# Fitting a minibinder to a Bacteriovorax β-sheet

A β-sheet face that mixes greasy and charged side chains poses a double problem: a binder has to cover the nonpolar parts without stranding the polar groups beside them. The carboxypeptidase regulatory-like domain protein from Bacteriovorax sp. DB6_IX presented such a surface to a 92-residue minibinder. All structures here were modeled, so every effect on binding should be read as a prediction, not a measurement.

Target sequence: MFIALFTTSLLAAPIKGKLYAETKCLKEDTGQLFIAAKSKLIYQIELPPRGSFQVDLPAGEYRVSYIMKNGCSANQTITHKNKAQSMGLKVRK

Starting binder: NEIEIEIDKPLDPKEIEELEKFIRALIRNLLILLGDVKEDEEIEMKVESEKNKNGKVKFKAKFDPMDFGDGNISLEEFASLVKKYVKKAIKQ

Computed backbone of the complex, before any changes:
């Protein structure tokens, strides 16, 4: 029992994300999605403004940012536990 | 703080205006991602452009001094990221 409390798995689990963009943001084809932890960039993914992504990450605190050339953007902090998780990003000006 | 970005190709006035807006938004987004800037915080920033003698456009972004988290990224490293993604956006 106590050993199980101190020996949690550090295996990565998926985060599935969806971008929900305002119509004005659809004038550009793609933007850049960034995922960071403690000021360290971990992922950079080019996505359309209503696209989807999936990344595997261990449990932790992450910052997710999306930015388009036209200035449309989204930012979100997420607490990820060691299990599958979904998130949404509202992309706006 | 000041970041200087030189573009190797000519840009028309509309492209220049769009890139100035993008540089501002990219810097703001990366400051939120990697630095001490909160999502709803206003950032005082000036993005200017000028043409060099060869017709190439140079952008200068000036923004307030700030900490980059617990010192995990330097201004030079931050500037390198900004330059990288500005140039990537231009190739599209």
């Amino acid at each position: 029992m106590f050993i199980a409390l101190f020996t949690t798995s550090l295996l990565a689990a998926p985060i599935k994300g969806k971008l929900y963009a305002e119509t004005k943001c659809l004038k550009e084809d793609t933007g850049q999605l960034f995922i960071a932890a403690k000021s360290k960039l971990i992922y950079q993914i080019e996505l359309p403004p209503r696209g989807s992504f999936q990344v595997d990450l261990p449990a932790g605190e992450y910052r997710v940012s999306y930015i388009m050339k036209n200035g449309c953007s989204a930012n979100q902090t997420i607490t990820h536990k060691n299990k599958a998780q979904s998130m949404g990003l509202k992309v706006r000006k | 703080n000041e970041i200087e970005i030189e573009i190797d190709k000519p840009l028309d006035p509309k492209e220049i205006e769009e890139l100035e807006k993008f540089i501002r938004a990219l810097i703001r987004n990366l400051l939120i991602l990697l630095g001490d800037v909160k999502e709803d915080e206003e950032i005082e920033m000036k993005v200017e452009s000028e043409k060099n003698k060869n017709g190439k456009v140079k952008f200068k972004a000036k923004f307030d001094p700030m900490d980059f988290g617990d010192g995990n990224i330097s201004l030079e490293e931050f500037a390198s990221l900004v330059k990288k993604y500005v140039k990537k956006a231009i190739k599209q």

At the start, the binder's first helix lay across the sheet, with Phe22 against target Ile67, Met68 and Lys69, and with Leu30 and Leu33 against target Phe34. Binder Leu34 reached the target loop at Ser39. From the second helix, Tyr85 met target Phe34 and Gln44, while Ala89 rested on target Lys69.

Each round applied script-chosen mutations to the baseline, meaning the best design up to that point.

## The first helix and the target's Ile67 strand

Round 1 put methionine in place of Phe22 and histidine in place of Glu39, and the design came out far behind in the prediction. Phe22 had covered target Ile67, Met68 and Lys69, and Glu39 had leaned on target Asn75. Losing a broad, rigid ring may have mattered, but the mutant could not be placed reliably, leaving no new contacts to compare.

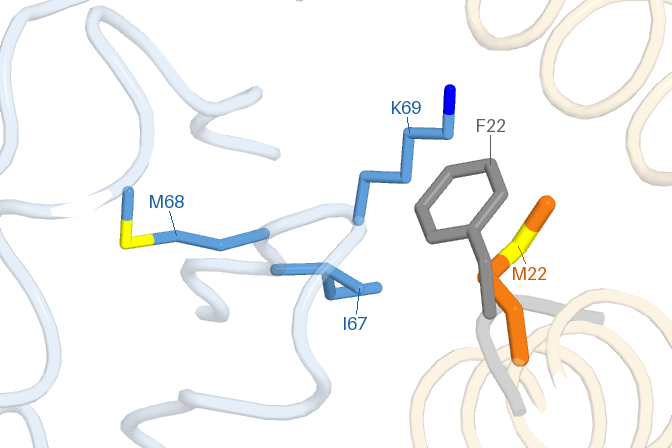
Methionine (orange) in place of binder Phe22 (gray), with target Ile67, Met68 and Lys69 in blue. Here and below, any dashes link polar atoms that lie close in one sampled model; the discussion ignores those that don't recur across predictions.

In round 2, with lysine in place of Ala25 and leucine in place of Gly35, the predicted effect was positive. Alanine had only grazed target Ile67 and Gly71, whereas lysine lay against both and hydrogen-bonded to that glycine's backbone. Position 35 gave up its backbone hydrogen bond to target Arg63, but neighboring binder Asp36 gained a salt bridge to the arginine. Either change could have helped, and both mutations entered the baseline.

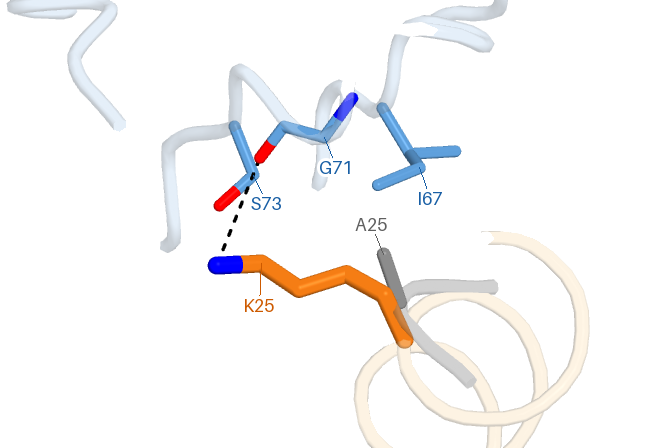
Lysine in place of binder Ala25, with target Ile67, Gly71 and Ser73.

## The Ser39 loop and the target's polar rim

Round 3 introduced proline in place of Asn72 and methionine in place of Gln92. The result was predicted to bind much worse. Proline still touched target Ser39, but methionine, lacking glutamine's amide, merely rested on target Thr30 where there had been a hydrogen bond. Hydrogen bonds from binder Asn29 to target Asn75 and from the binder Ile73 backbone to target Ser39 also vanished, suggesting a wider disturbance.

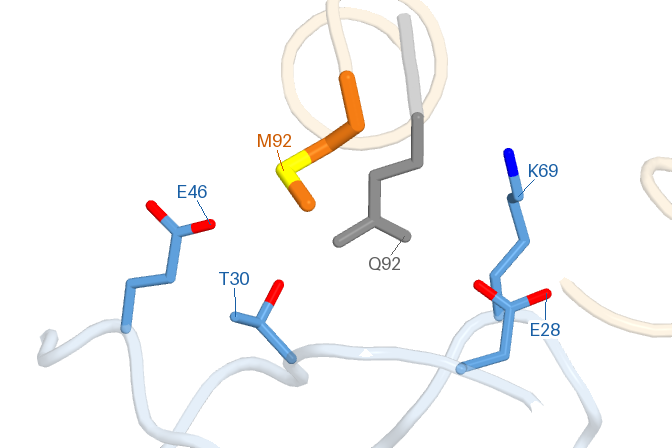
Methionine in place of binder Gln92, with target Glu28, Thr30, Glu46 and Lys69.

Arginine in place of Leu34, serine in place of Glu39 and leucine in place of Ile90 made round 4 far inferior by the score. Leu34 had sat against target Leu41 and hydrogen-bonded through its backbone to target Ser39, while the other two positions made only glancing contact. A charge beside that nonpolar leucine was a plausible culprit, though no dependable complex emerged to confirm it.

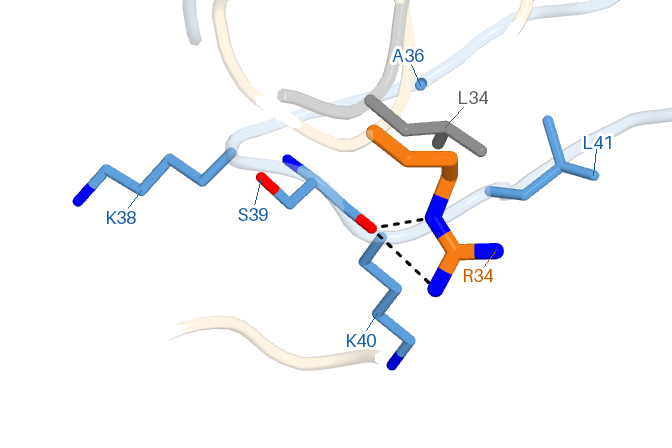
Arginine in place of binder Leu34, with target Ser39, Lys40 and Leu41.

Round 5 combined methionine in place of Ile32, lysine in place of binder Gly71 and tryptophan in place of Tyr85. It came out level in the prediction, so the baseline stood. Methionine settled onto target Asn75, and lysine only brushed target Ser39. Tryptophan covered target Gln32, Phe34 and Gln44 as tyrosine had, without the hydrogen bond to Gln44. The backbone bond from binder Ile73 to target Ser39 disappeared here too, suggesting that it was dispensable.

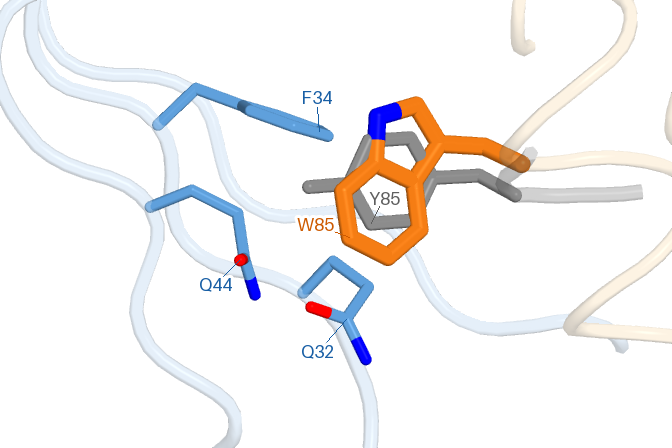
Tryptophan in place of binder Tyr85, with target Gln32, Phe34 and Gln44.

For round 6, arginine in place of Lys25, isoleucine in place of Asn29 and alanine in place of Leu35 had a neutral predicted effect and were not kept. Arginine hydrogen-bonded to the target backbone at Lys69 instead of Gly71. Isoleucine exchanged a hydrogen bond to target Asn75 for nonpolar contact with Ile67, and alanine made no lasting contact. Gains and losses may have canceled.

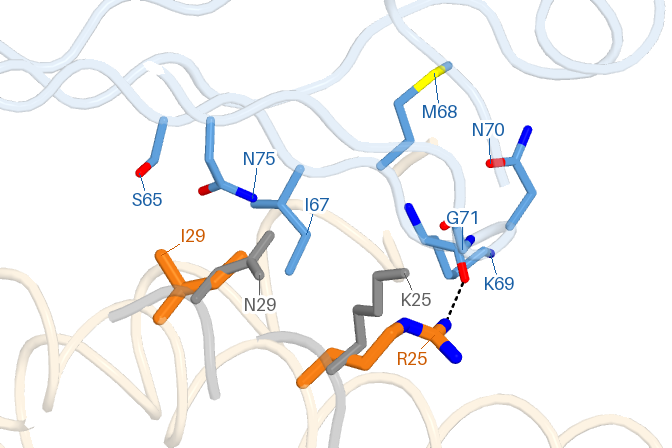
Arginine in place of binder Lys25 and isoleucine in place of Asn29, with target Ile67, Lys69, Gly71 and Asn75.

Round 7 used valine in place of both Leu34 and Ile73, plus asparagine in place of Gln92, and fell far behind in the prediction. Each side chain was a carbon shorter. Val34 kept the backbone bond to target Ser39 but no longer reached Leu41, Val73 lost its own bond to that serine, and Asn92 lost hold of target Thr30. Insufficient reach was a reasonable explanation, although no single mutation could be blamed.

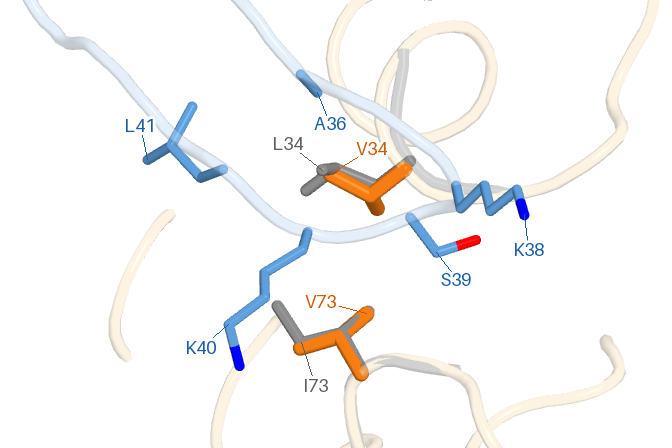
Valine in place of binder Leu34 and Ile73, with target Ser39, Lys40 and Leu41.

With valine in place of Glu39 and glutamate in place of Lys88, round 8 had a strongly negative predicted effect. Position 39 skimmed target Asn75 before and after. Lys88, however, had lain against target Gln32 and formed a salt bridge with target Glu46, and its replacement only grazed target Gln44. Turning an attractive charge pair into a potentially repulsive one probably contributed.

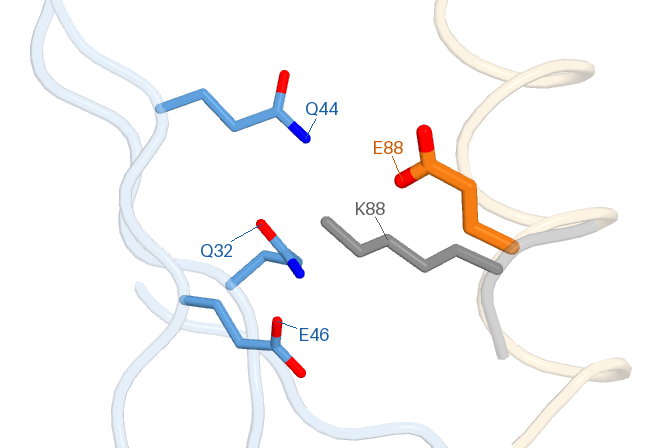
Glutamate in place of binder Lys88, with target Gln32, Gln44 and Glu46.

Round 9 brought leucine in place of Lys25, histidine in place of Leu34 and threonine in place of Tyr85. This design was predicted to bind worse. Leucine stayed against target Ile67 and Gly71 but could not supply lysine's hydrogen bond. Histidine retained contact with target Leu41 and added a bond to the Ser39 backbone, while threonine kept most of tyrosine's contacts. The missing amine at 25 or the smaller surface at 85 may have outweighed any gain.

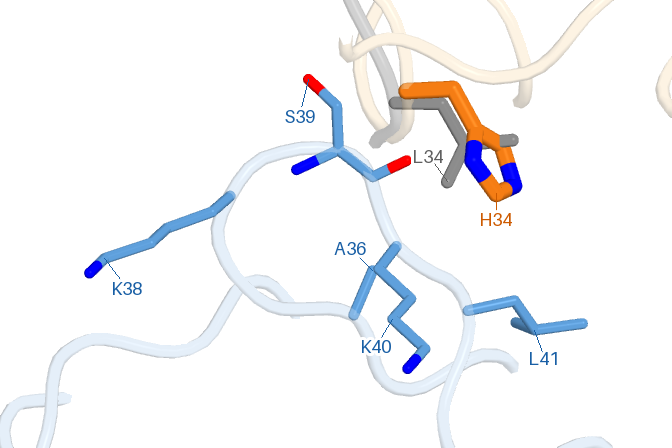
Histidine in place of binder Leu34, with target Ser39, Lys40 and Leu41.

Isoleucine in place of Leu34, phenylalanine in place of Ile73 and lysine in place of Ala89 left round 10 far inferior by the score. The old residues at 34 and 73 had made backbone bonds to target Ser39, and Ala89 had nestled against target Lys69. Crowding at the loop or repulsion between lysines was conceivable, but the modeled arrangement was too uncertain to tell.

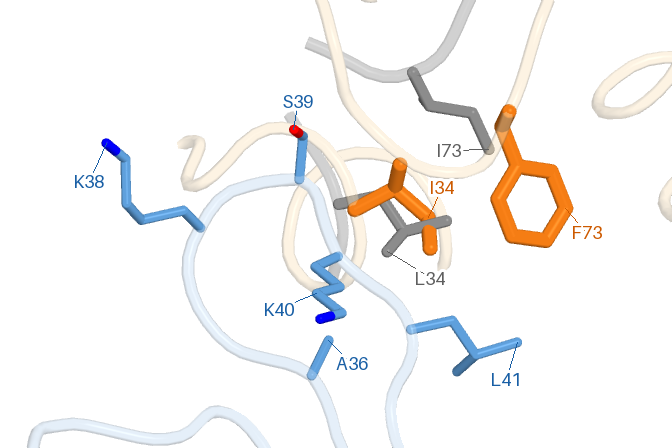
Isoleucine in place of binder Leu34 and phenylalanine in place of Ile73, with target Ser39, Lys40 and Leu41.

## The sheet face around target Ile67 and Phe34

Round 11 put tyrosine in place of Phe22 and isoleucine in place of Asn29, and came out ahead in the prediction. Tyrosine preserved the ring's contacts with target Ile67, Met68 and Lys69. Isoleucine again traded the bond to target Asn75 for contact with Ile67, and binder Glu18 and Leu19 now met target Lys69.

Better coverage of this strand was a possible reason. Still, Ile29 had also appeared in the neutral round 6, so its own contribution remained unclear. Both mutations joined the baseline.

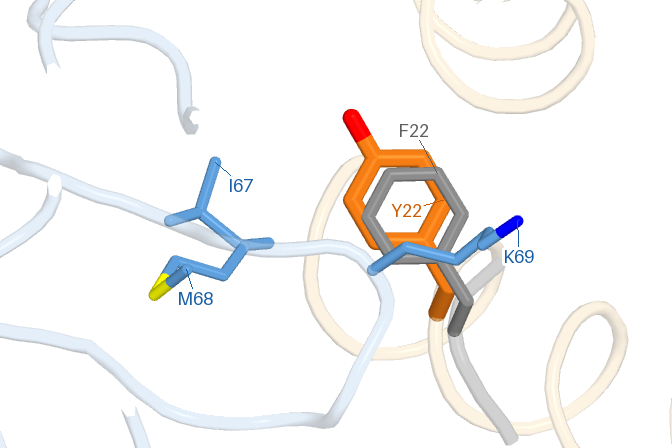
Tyrosine in place of binder Phe22, with target Ile67, Met68 and Lys69.

Round 12 carried phenylalanine in place of Leu30, methionine in place of Ile32 and valine in place of Ile73. It was predicted to bind better and became the baseline. Phe30 set an aromatic ring against target Phe34. Flexible Met32 reached target Asn75 while its backbone hydrogen-bonded to Arg63, and binder Asp36 regained its salt bridge with that arginine. Position 73 had no persistent contact before or after.

The aromatic pairing was an appealing explanation, but it was never tested alone. Val73's presence here also hinted that round 7 had suffered mainly from its other mutations.

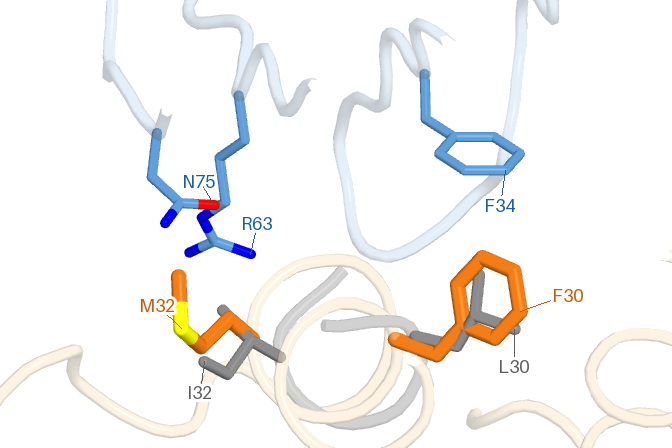
Methionine in place of binder Ile32 and phenylalanine in place of Leu30, with target Phe34, Arg63 and Asn75.

In round 13, isoleucine in place of Leu19 and tryptophan in place of Tyr85 were about equal to the baseline by the score, and neither was retained. Position 19 let go of target Lys69, as did binder Ala89, while binder Leu26 picked up target Phe34. Tryptophan occupied tyrosine's patch on target Gln32, Phe34 and Gln44, apparently gaining little from its larger ring system.

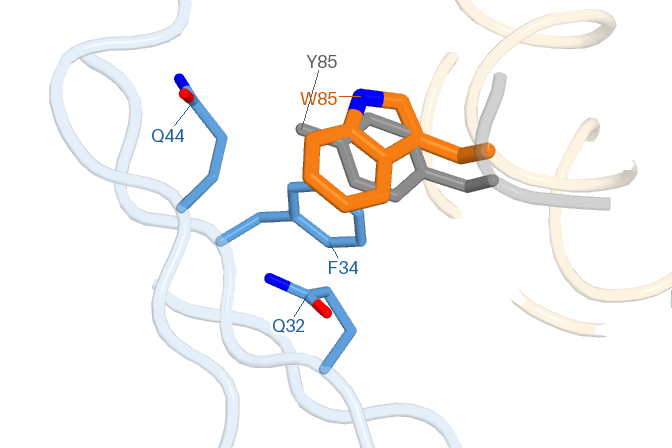
Tryptophan in place of binder Tyr85, beside target Gln32, Phe34 and Gln44.

Round 14 tried valine in place of Tyr22, tyrosine in place of Leu33 and arginine in place of Tyr85. The predicted effect was sharply negative. Leu33 had fitted among target Phe34, Ala36, Arg63 and Ser65, where tyrosine may have been too bulky. The other mutations removed the rings covering target Ile67 and Phe34. With no trustworthy placement of the binder, these possible causes could not be separated.

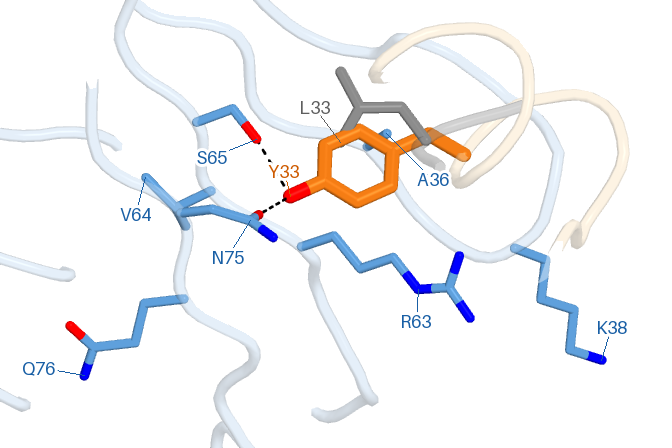
Tyrosine in place of binder Leu33, with target Ala36, Arg63, Val64 and Ser65.

## Along the binder's helices and loop

Asparagine in place of Lys21 and tyrosine in place of binder Gly71 gave round 15 a neutral predicted effect, leaving the baseline unchanged. Neither original residue had engaged the target consistently. Asparagine just brushed target Gly71 and tyrosine skimmed target Ser39, probably burying too little surface to matter.

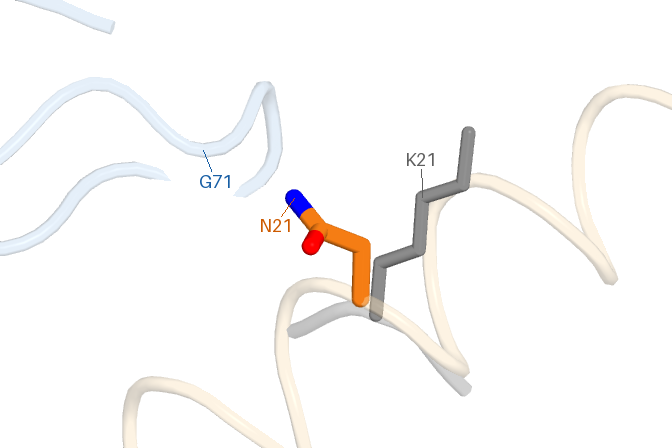
Asparagine in place of binder Lys21, with target Gly71.

Round 16 paired threonine in place of Glu18 with tyrosine in place of binder Gly71. It was predicted to bind about as well as the baseline and was set aside. Threonine kept contact with target Lys69 while removing a negative charge near target Glu28, and tyrosine now rested on target Ser39. Both changes looked chemically helpful, so the contacts did not explain the tie.

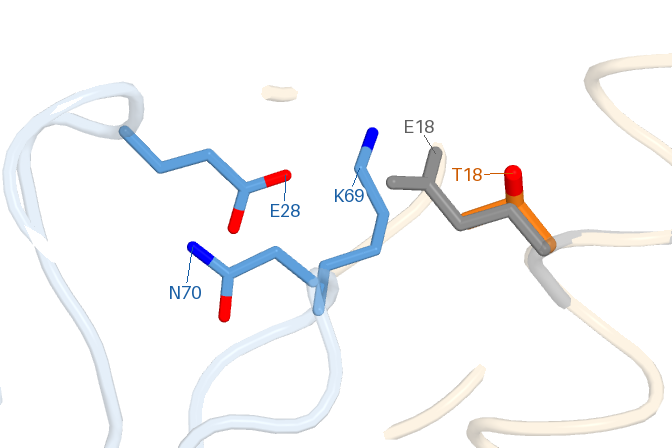
Threonine in place of binder Glu18, with target Glu28, Lys69 and Asn70.

With glutamine in place of Phe30 and methionine in place of Leu34, round 17 came out far behind in the prediction. Polar glutamine scarcely reached target Phe34. Methionine kept the backbone bond to target Ser39 but lost leucine's contacts with Lys40 and Leu41. Uncovering these nonpolar surfaces probably cost more than a new hydrogen bond from binder Lys88 to target Gln44 could repay.

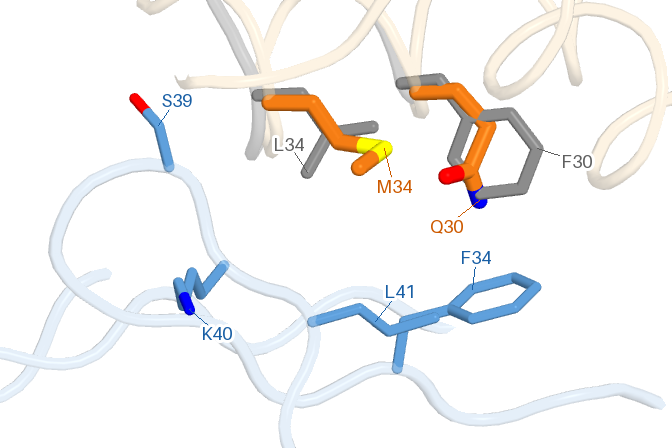
Methionine in place of binder Leu34 and glutamine in place of Phe30, with target Phe34, Ser39, Lys40 and Leu41.

Round 18 combined threonine in place of Glu18 with tryptophan in place of Tyr85, and finished level by the score. Threonine again relieved the like-charge pairing with target Glu28, and tryptophan again covered target Gln32, Phe34 and Gln44. The backbone bond to target Arg63 shifted from binder Met32 to Leu33, and binder Ala89 lost contact with target Lys69. This looked like an even exchange, and the baseline stayed.

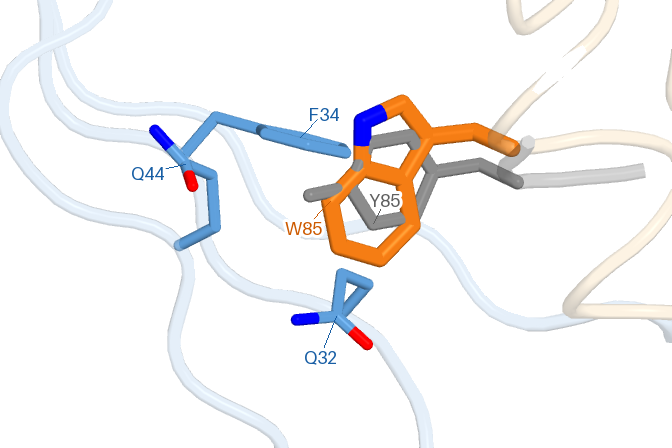
Tryptophan in place of binder Tyr85, shown with target Gln32, Phe34 and Gln44.

In round 19, lysine in place of Arg24, serine in place of Gly69 and glycine in place of Asp70 left predicted binding essentially unchanged. None of these binder positions held a sustained contact with the target before or after, which likely explained the indifference. The mutations were not adopted.

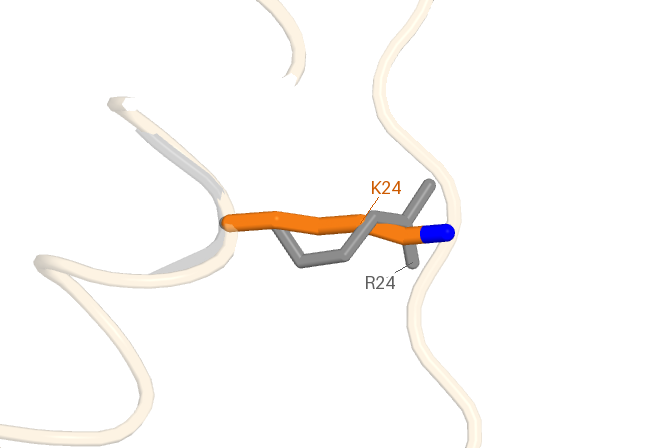
Lysine in place of binder Arg24, with no target residue near enough to be drawn.

## The whole interface

The best design overall came from round 12 and was predicted to bind far better than the start. It had acquired Tyr22, Lys25, Ile29, Phe30, Met32, Leu35 and Val73.

Final binder: NEIEIEIDKPLDPKEIEELEKYIRKLIRIFLMLLLDVKEDEEIEMKVESEKNKNGKVKFKAKFDPMDFGDGNVSLEEFASLVKKYVKKAIKQ

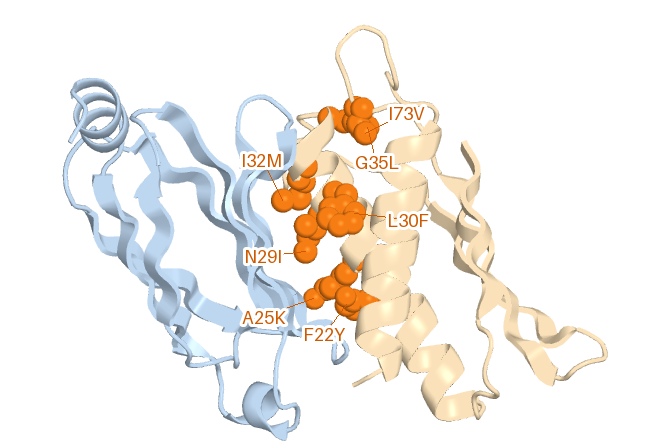
The final complex, with the target in pale blue, the binder in pale orange and side chains that differ from the start as orange spheres.

The predictions favored a largely nonpolar helix face laid across target Ile67 and Phe34. On the binder, that meant aromatic rings at 22 and 30, with Leu26, Ile29 and Leu33 filling in and Met32 reaching target Asn75. Tyrosine or tryptophan at 85 covered target Phe34 from the second helix. Leucine was the safest choice at binder position 34, beside target Leu41: every design that replaced it fell behind, though always with other mutations aboard.

Around that center, the favored designs offered polar partners: a long, basic side chain at 25 for the target backbone near Gly71, and aspartate at 36 for target Arg63. Binder Lys88 and Gln92 also seemed worth preserving, although their earlier polar contacts were not steady features of the final model. Peripheral binder positions 18, 21, 24 and 69 through 71 tolerated the changes tried without evident benefit.

Because mutations always came in groups, these preferences remained inferences. Within that limit, the predictions favored avoiding the loss of a ring at binder position 22 or 85, extra bulk at 33, a polar side chain at 30 against target Phe34, and an acid at 88 facing target Glu46.